# A minibinder against a DUF4241 domain

The site considered here, on a DUF4241 domain-containing protein from Streptomycetaceae, mixes aromatic rings with charged side chains and exposed backbone. A partner must cover nonpolar surface while compensating the polar groups from which it displaces water. The partner in this case is a helical minibinder of 65 residues.

Target sequence: MQGCAMAWVGNARLMAGPEEAGFLESVFVPGARLGVRADDPLTFVEVVEVEEVTTIRVPSGRLIVDSPWSEDHGREIVARIPPGTYRVEAAWTEAPYEHGGEYFDGRECAATRLRVSDDPVVVWEAGVGVNDDIGDADVAAAGFHSDSDATGAIADAEAWEALTAPFHHFRRATASWGATPAPDRDTVSLCDGWFEKSSNEGFKADLIAFDVPEGGAPVWIGRTRIGTVASIIVPGQMATTPLA

Starting binder: MLLNKIKNISEKYPDDDEKIFELIKSLLEDYGFDAEDVKKLVKDKMNSGGPDKIREISIEVAKSM

Predicted structure:
């Protein structure tokens, strides 16, 4: 009967392990070395800047973290935040390389953070979805699935359908091969296209979209000493080998 | 990461579609993609592209991984 492992065991596995916690504690610290390049172990991946990309309004205090391209209902996380407007930050890394005789600084976004408060984080846990099967803690800890679009987003859960509509309309409009120029998507490009913002004034809510690993990404919740949510972090596409 | 390198290339040469194409093609060949398939996937998107052509190229590449 051990196959019905207790929810507390699943909750223990849903806490960030040492490697994940180390990453989460370093990735928003300029100067931190997160690892070496996966394709060049002589080059460090270093955090060079933390940038406030925008703010997003979350009027319900309920959050979906999922691909904005998915036509599913969106993965609402269990964690709640106060209704409000919150900063979205990017952790920028550099890991230089050469290709085709050209030098590149290898600037990438290693993670996206929703900053709920400035209070210190004392624990990191997985952002469990409201519909996750608690009996399968590994699936719940894996976060959201992004299919083949390598994109994630954070938005108010009640406004999710309205906020993702520009993405779905664009996808449907461009399904025909070679037929028409791509239509405008009613969103705002930020940070040279690394981020994209959708807004809806009926809900007074916003969505921020960003790159994640192909297939999906975990969602991490940073809680304060008194248990309130201070930070929500989604890792980006990182081609690094962690330092041993 | 392959997809991030595609973005780095497009950012460095935002007004030079021929350079972007040659660098992306070479990059994908280094990752083992067949040159003929890469040429079809990348060239068609570069020629027909709107503001999202680099994203569309990245999606097609991600599907092939």
């Amino acid at each position: 009967m051990q196959g019905c492992a207790m929810a507390w065991v699943g909750n223990a596995r849903l806490m960030a392990g040492p490697e994940e916690a180390g990453f989460l504690e370093s990735v928003f610290v300029p100067g931190a070395r997160l690892g070496v390049r996966a394709d060049d172990p002589l080059t460090f991946v270093e955090v060079v800047e933390v940038e406030e990309v925008t703010t997003i309004r979350v009027p319900s205090g309920r959050l979906i973290v999922d691909s904005p391209w998915s036509e599913d209902h969106g993965r609402e996380i269990v964690a709640r935040i106060p209704p409000g407007t919150y900063r979205v930050e990017a952790a920028w890394t550099e890991a230089p390389y050469e290709h085709g005789g050209e030098y590149f600084d290898g600037r990438e976004c290693a993670a996206t953070r929703l900053r709920v408060s400035d209070d210190p984080v004392v624990v990191w846990e997985a952002g469990v979805g409201v519909n996750d099967d608690i009996g399968d803690a590994d699936v719940a800890a894996a976060g959201f699935h992004s299919d083949s679009d390598a994109t994630g987003a954070i938005a108010d859960a009640e406004a999710w359908e309205a906020l993702t509509a520009p993405f779905h309309h664009f996808r449907r409009a461009t399904a025909s091969w070679g037929a028409t120029p791509a239509p405008d998507r009613d969103t705002v490009s930020l940070c040279d296209g690394w981020f994209e913002k959708s807004s809806n004034e009926g809900f007074k809510a916003d969505l921020i979209a960003f790159d994640v690993p192909e297939g999906g990404a975990p969602v991490w919740i940073g809680r304060t000493r008194i248990g309130t949510v201070a930070s929500i972090i989604v890792p980006g596409q990182m081609a690094t080998t962690p330092l041993a | 990461m392959l997809l991030n390198k595609i973005k780095n290339i497009s950012e460095k040469y935002p007004d030079d579609d021929e350079k972007i194409f040659e660098l992306i093609k070479s990059l994908l060949e280094d990752y083992g993609f067949d040159a003929e398939d890469v040429k079809k996937l990348v060239k068609d998107k570069m020629n027909s592209g709107g503001p999202d052509k680099i994203r569309e190229i990245s999606i097609e590449v991600a599907k092939s991984m």

All structures and changes in binding are computed, and none has been confirmed by measurement. Every mutation is on the binder, and each variant is compared with the template, the best design up to that point.

## The first helix and its surroundings

The variant carrying L3F and K19R matches the template in predicted affinity. In helix 1, Leu3 only grazes the target's Ala150 and Gln237, whereas phenylalanine rests against both and against Asp211. In helix 2, arginine preserves the salt bridge from Lys19 to the target's Glu102, as expected of an exchange between cations. The added contact brings no evident net gain, and neither mutation is kept.

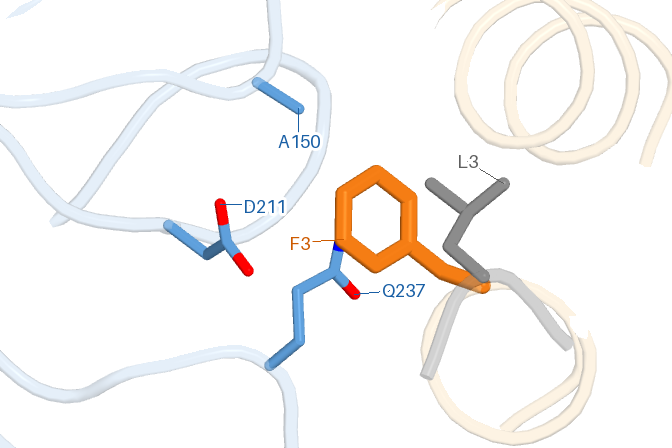
L3F is shown with the old side chain in gray, the new one in orange and the target's Ala150, Asp211 and Gln237 in blue. The close-ups each come from a single predicted structure, whose polar contacts are dashed; some don't hold up in repeat predictions, and the text doesn't count them.

With M1S, predicted binding holds about steady. The binder's terminal methionine lies against the target's Gln237 and Ala239, and the shorter serine reaches only Gln237. The contact with Ala239 therefore seems to be worth little. The template is unchanged.

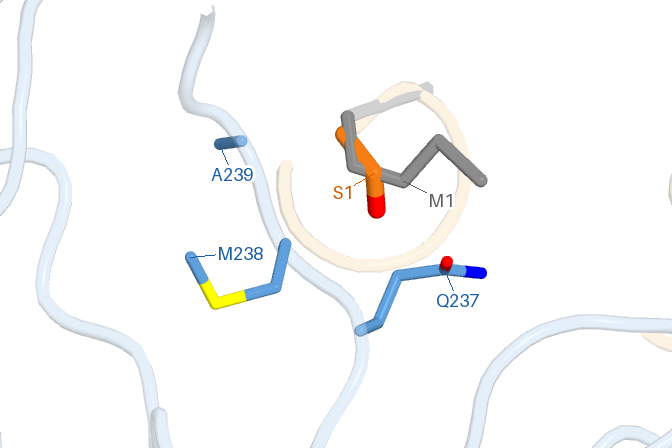
M1S is shown beside the target's Gln237, Met238 and Ala239.

For E11M with K12I, computed affinity is lower than the template's. In helix 1, Glu11 hydrogen-bonds to the target's Trp194, and Lys12 to the backbone of the target's Tyr103. The replacements still lie against the target's Trp194 and Phe104, respectively, but both hydrogen bonds disappear. Nonpolar contact alone appears to be a poor substitute here, although the cost cannot be divided between the mutations. Both are dropped.

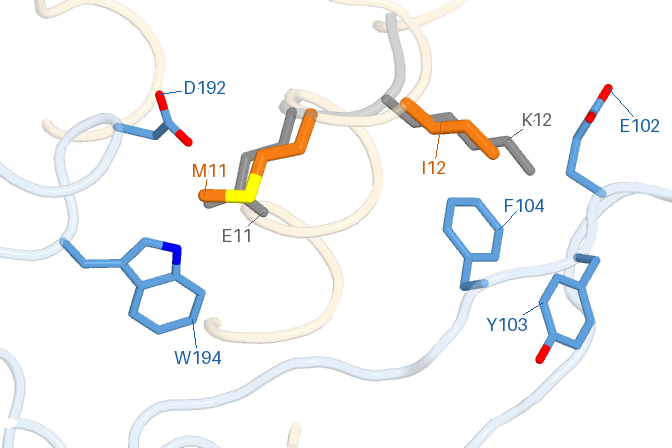
K12I and E11M are shown with the target's Glu102, Tyr103, Phe104, Asp192 and Trp194.

## Around the target's Ser148 and Trp177

The variant combining S10Y and K63E has greatly increased predicted affinity and becomes the template. Position 10, in helix 1, makes no lasting target contact with either side chain. In helix 4, Lys63 lies against the target's Ser148, whereas Glu63 just brushes its Trp177. The binder also shifts on the site, so that its Tyr13 settles against the target's Glu102, its Ser26 hydrogen-bonds to His99 and its Lys39 meets Trp177. The gain plausibly comes from this repositioning, but neither mutation can be credited alone.

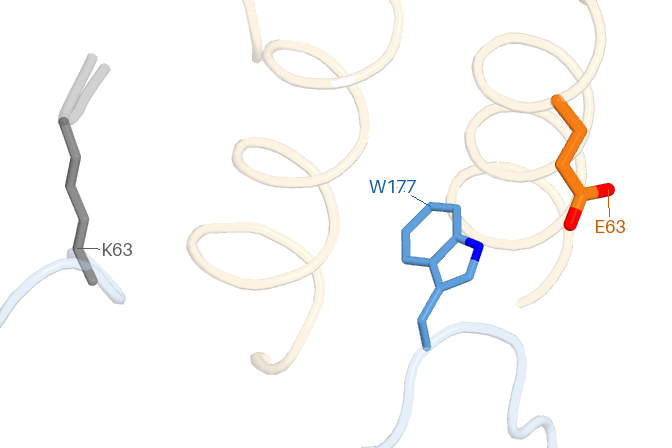
K63E is shown near the target's Trp177, with the old binder laid onto the new pose.

With K39E, modelled binding weakens sharply, and the template keeps its lysine. Lys39, in helix 3, lies against the target's Trp177, while glutamate finds no steady partner. An electron-rich indole suits the long aliphatic chain and positive charge of lysine better than a carboxylate, which may explain the loss. The pose moves too, separating the binder's Val42 from Trp177 and breaking the hydrogen bonds from its Ser26 and Lys45 to the target's His99 and Ser148.

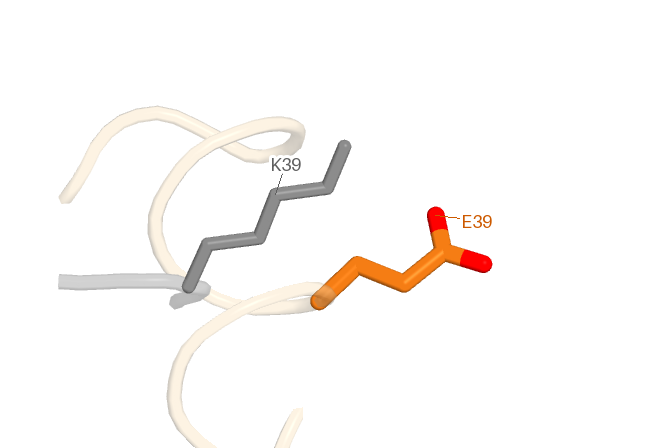
K39E is shown with the old binder laid onto the new pose and no target residue near enough to draw.

For K45N with G50R, predicted affinity is lower, and the pair is discarded. Lys45, in helix 3, bonds to the backbone of the target's Ser148 and forms a salt bridge with its Glu214. Asparagine bonds instead to the backbone of the neighbouring Asp149 but has no charge to offer. In the binder loop that follows, Arg50 loses even the faint contacts of glycine. The missing salt bridge is a reasonable suspect, though replacing a flexible glycine could also matter.

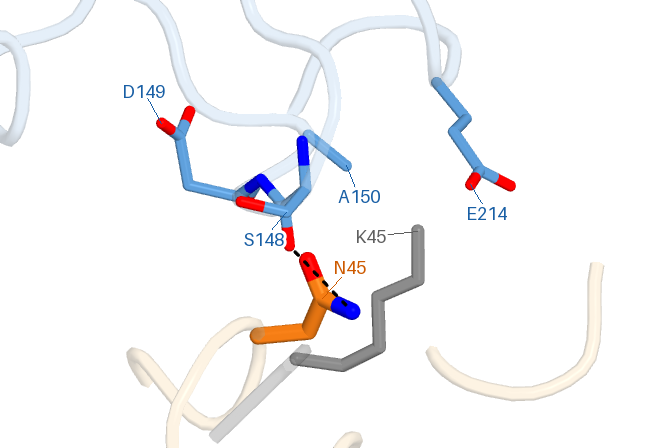
K45N is shown with the target's Ser148, Asp149, Ala150 and Glu214.

## Helix 1 and the loop before helix 4

The variant with I9L and N47H shows greatly decreased computed affinity and is set aside. In helix 1, leucine meets the target's Phe104 as isoleucine does. In the loop, Asn47 skims the target's Trp69, Phe170 and Arg171, whereas histidine lies against its Gly193. The binder's Lys45 also exchanges the target's Ser148 and Glu214 for Asp149 and Asp211. This suggests an unfavorable rearrangement near the loop, without excluding a cost from I9L.

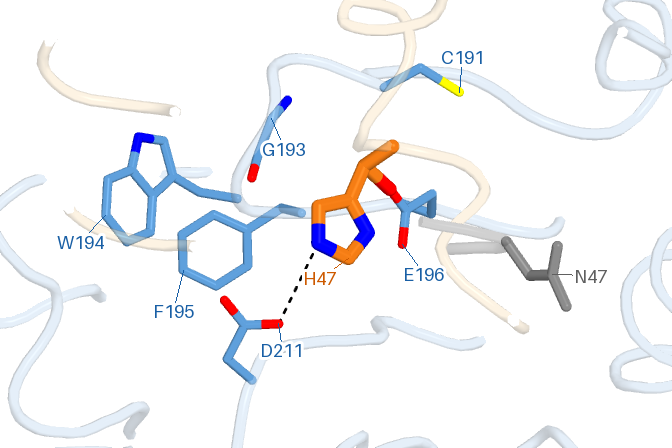
N47H is shown near the target's Gly193, Trp194, Glu196 and Asp211, with the old binder laid onto the new pose.

With N8D and E63M, predicted binding weakens greatly, and neither is retained. Asn8, in helix 1, hydrogen-bonds to the target's Tyr97 and to the backbone of its Arg107. Aspartate keeps only the first bond, perhaps because it lacks the amide's hydrogen donor. Position 63 stays at the fringe of the target's Trp177, but the binder's Ala62 loses contact with that ring. Either mutation could be responsible.

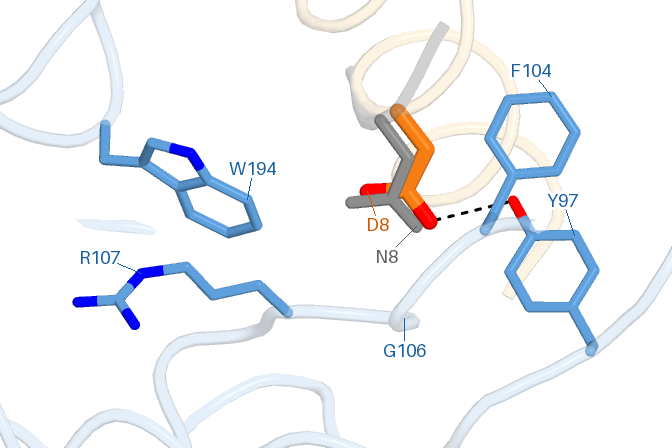
N8D is shown among the target's Tyr97, Phe104, Gly106, Arg107 and Trp194.

For D52Q, modelled affinity is similar, so the template stands. In this pose the loop residue Asp52 only grazes the target's Pro183, and glutamine is just as marginal beside its Phe170 and Ala182. So peripheral a side chain can apparently lose its charge at little cost.

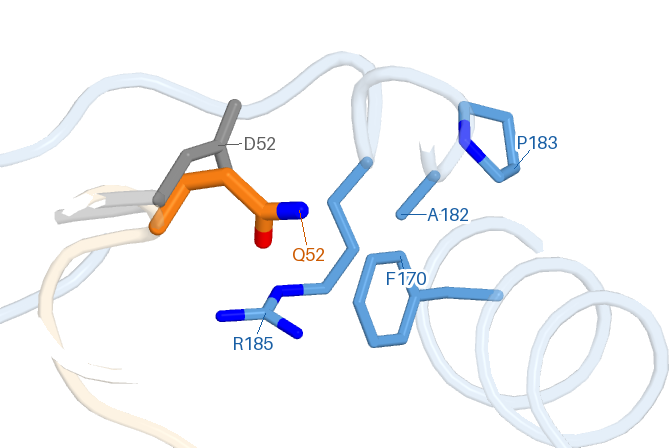
D52Q is shown with the target's Phe170, Ala182, Pro183 and Arg185.

The G49P variant has increased predicted affinity and becomes the template. Gly49, in the same loop, scarcely reaches the target's Glu196. Proline nestles against the target's Pro166, Phe167, Phe170, Val188 and Glu196, and its backbone hydrogen-bonds to that of the target's Asp184. The compact ring probably suits this largely nonpolar patch, and its restricted backbone may also reduce the cost of ordering the loop.

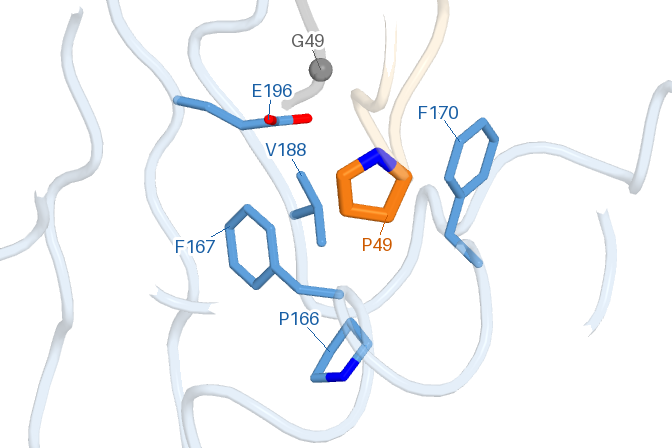
G49P is shown with the target's Pro166, Phe167, Phe170, Val188 and Glu196, with the old binder laid onto the new pose.

## The binder's loops and adjoining helices

With Y13N, computed binding weakens sharply, and tyrosine stays. Tyr13, in the loop after helix 1, both lies against the target's Glu102 and hydrogen-bonds to it. Asparagine hardly reaches that residue, and the binder's Leu23 loses contact with it too. A hydrogen donor alone seems insufficient without the length and surface of the ring.

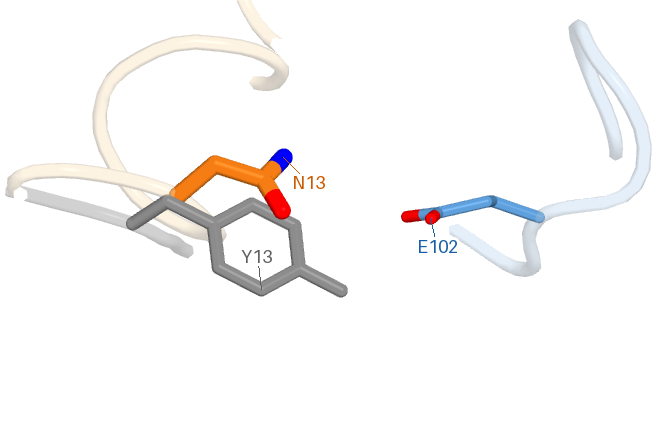
Y13N is shown beside the target's Glu102.

For P51L, predicted affinity is similar to the template's, and the mutation is not kept. The loop residue Pro51 rests on the target's Pro183, Arg185 and Cys191, while leucine meets its Gly193. The binder's Asn47 leaves the target's Trp69 and Phe170, but both it and the binder's Arg55 gain hydrogen bonds to the target's Thr174. The losses and gains may roughly cancel.

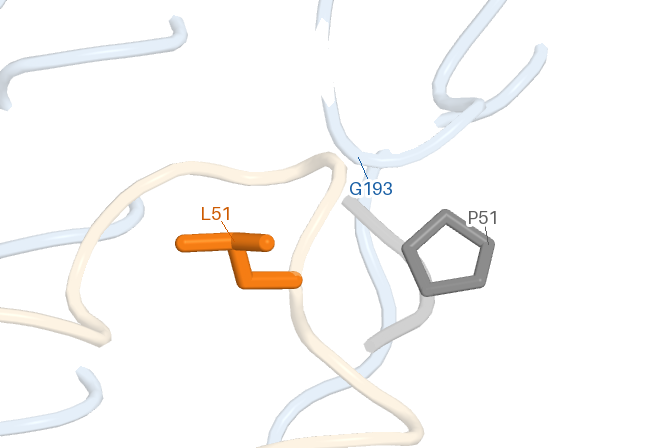
P51L is shown by the target's Gly193, with the old binder laid onto the new pose.

The variant pairing K12Y with P49W has greatly decreased modelled affinity and is dropped. Tyr12 retains the backbone bond to the target's Tyr103 and the contact with its Phe104, but lacks the salt bridge that Lys12 now makes to the target's Glu102. Trp49 leaves the nonpolar patch occupied by proline and bonds to the backbone of the target's Gly193. The indole may be too bulky for that patch, though both mutations remove interactions.

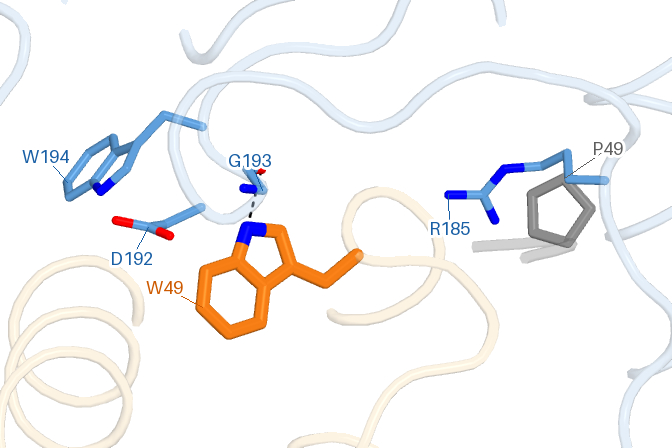
P49W is shown with the target's Arg185, Asp192, Gly193 and Trp194, with the old binder laid onto the new pose.

With M1S, now made on the current template, predicted binding again holds about steady. Serine only brushes the target's Glu108, Gln237 and Ala239, where methionine lies against the latter two. This supports the inference that the terminal side chain contributes little. Methionine remains.

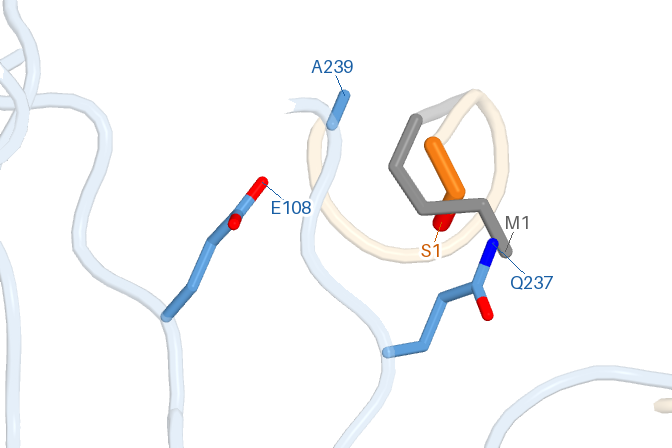
M1S is shown near the target's Glu108, Gln237 and Ala239.

For S26M with P49M, computed affinity is far lower, and the template is retained. The mutations remove the helix 2 hydroxyl that bonds to the target's His99 and the proline that sits on the nonpolar patch. The variant cannot be placed reliably on the target, so its contacts offer no explanation.

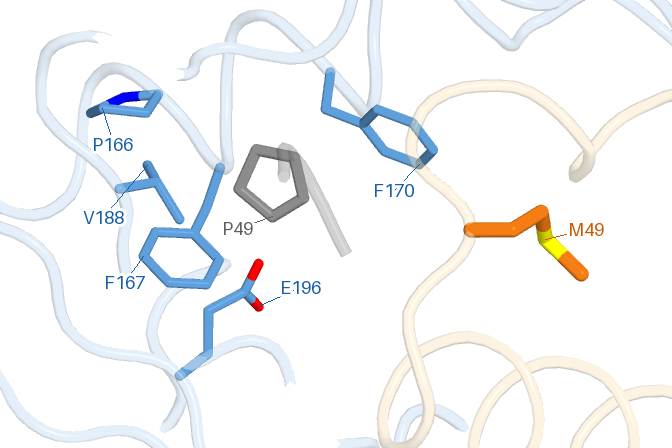
P49M is shown with the target's Pro166, Phe167, Phe170, Val188 and Glu196, with the variant laid onto the earlier design's pose.

## The interface as a whole

The best design carries S10Y, G49P and K63E. It is predicted to bind far better than the starting binder, and its interface is modelled with confidence.

Final binder: MLLNKIKNIYEKYPDDDEKIFELIKSLLEDYGFDAEDVKKLVKDKMNSPGPDKIREISIEVAESM

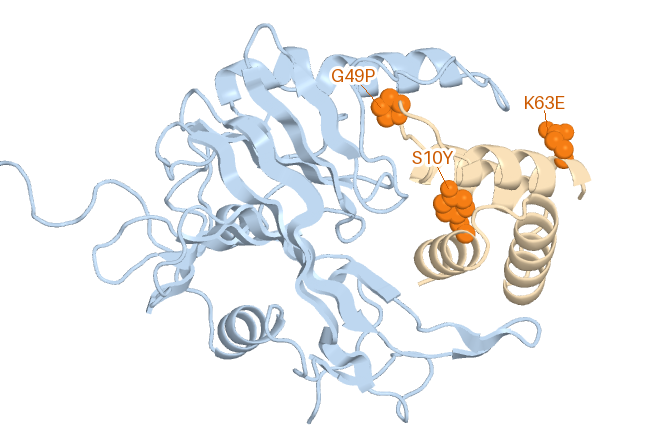
The final complex is shown with the target in pale blue, the binder in pale orange and the side chains that differ from the start as orange spheres.

Along and just after helix 1, the predictions favor side chains that make specific polar bonds. The binder's Tyr13 is the clearest case, supplying both a ring and a hydroxyl to the target's Glu102. Paired mutations also suggest keeping an amide at binder position 8, a carboxylate at 11 and a cation at 12.

Elsewhere on the binder, the predictions favor lysine at 39 against the target's Trp177, a compact proline at 49 against its Phe167 and Phe170, and probably lysine at 45 near its Glu214. The binder's Tyr10 and Glu63 are supported as a pair, with Glu63 hydrogen-bonding to Trp177 in the final model. Positions 1, 3, 19, 51 and 52 tolerate the substitutions tried, without evident benefit. The predictions argue against an acid at 39 or a short side chain at 13 and, less directly, against bulk at 49 or trading the polar bonds of helix 1 for nonpolar contact.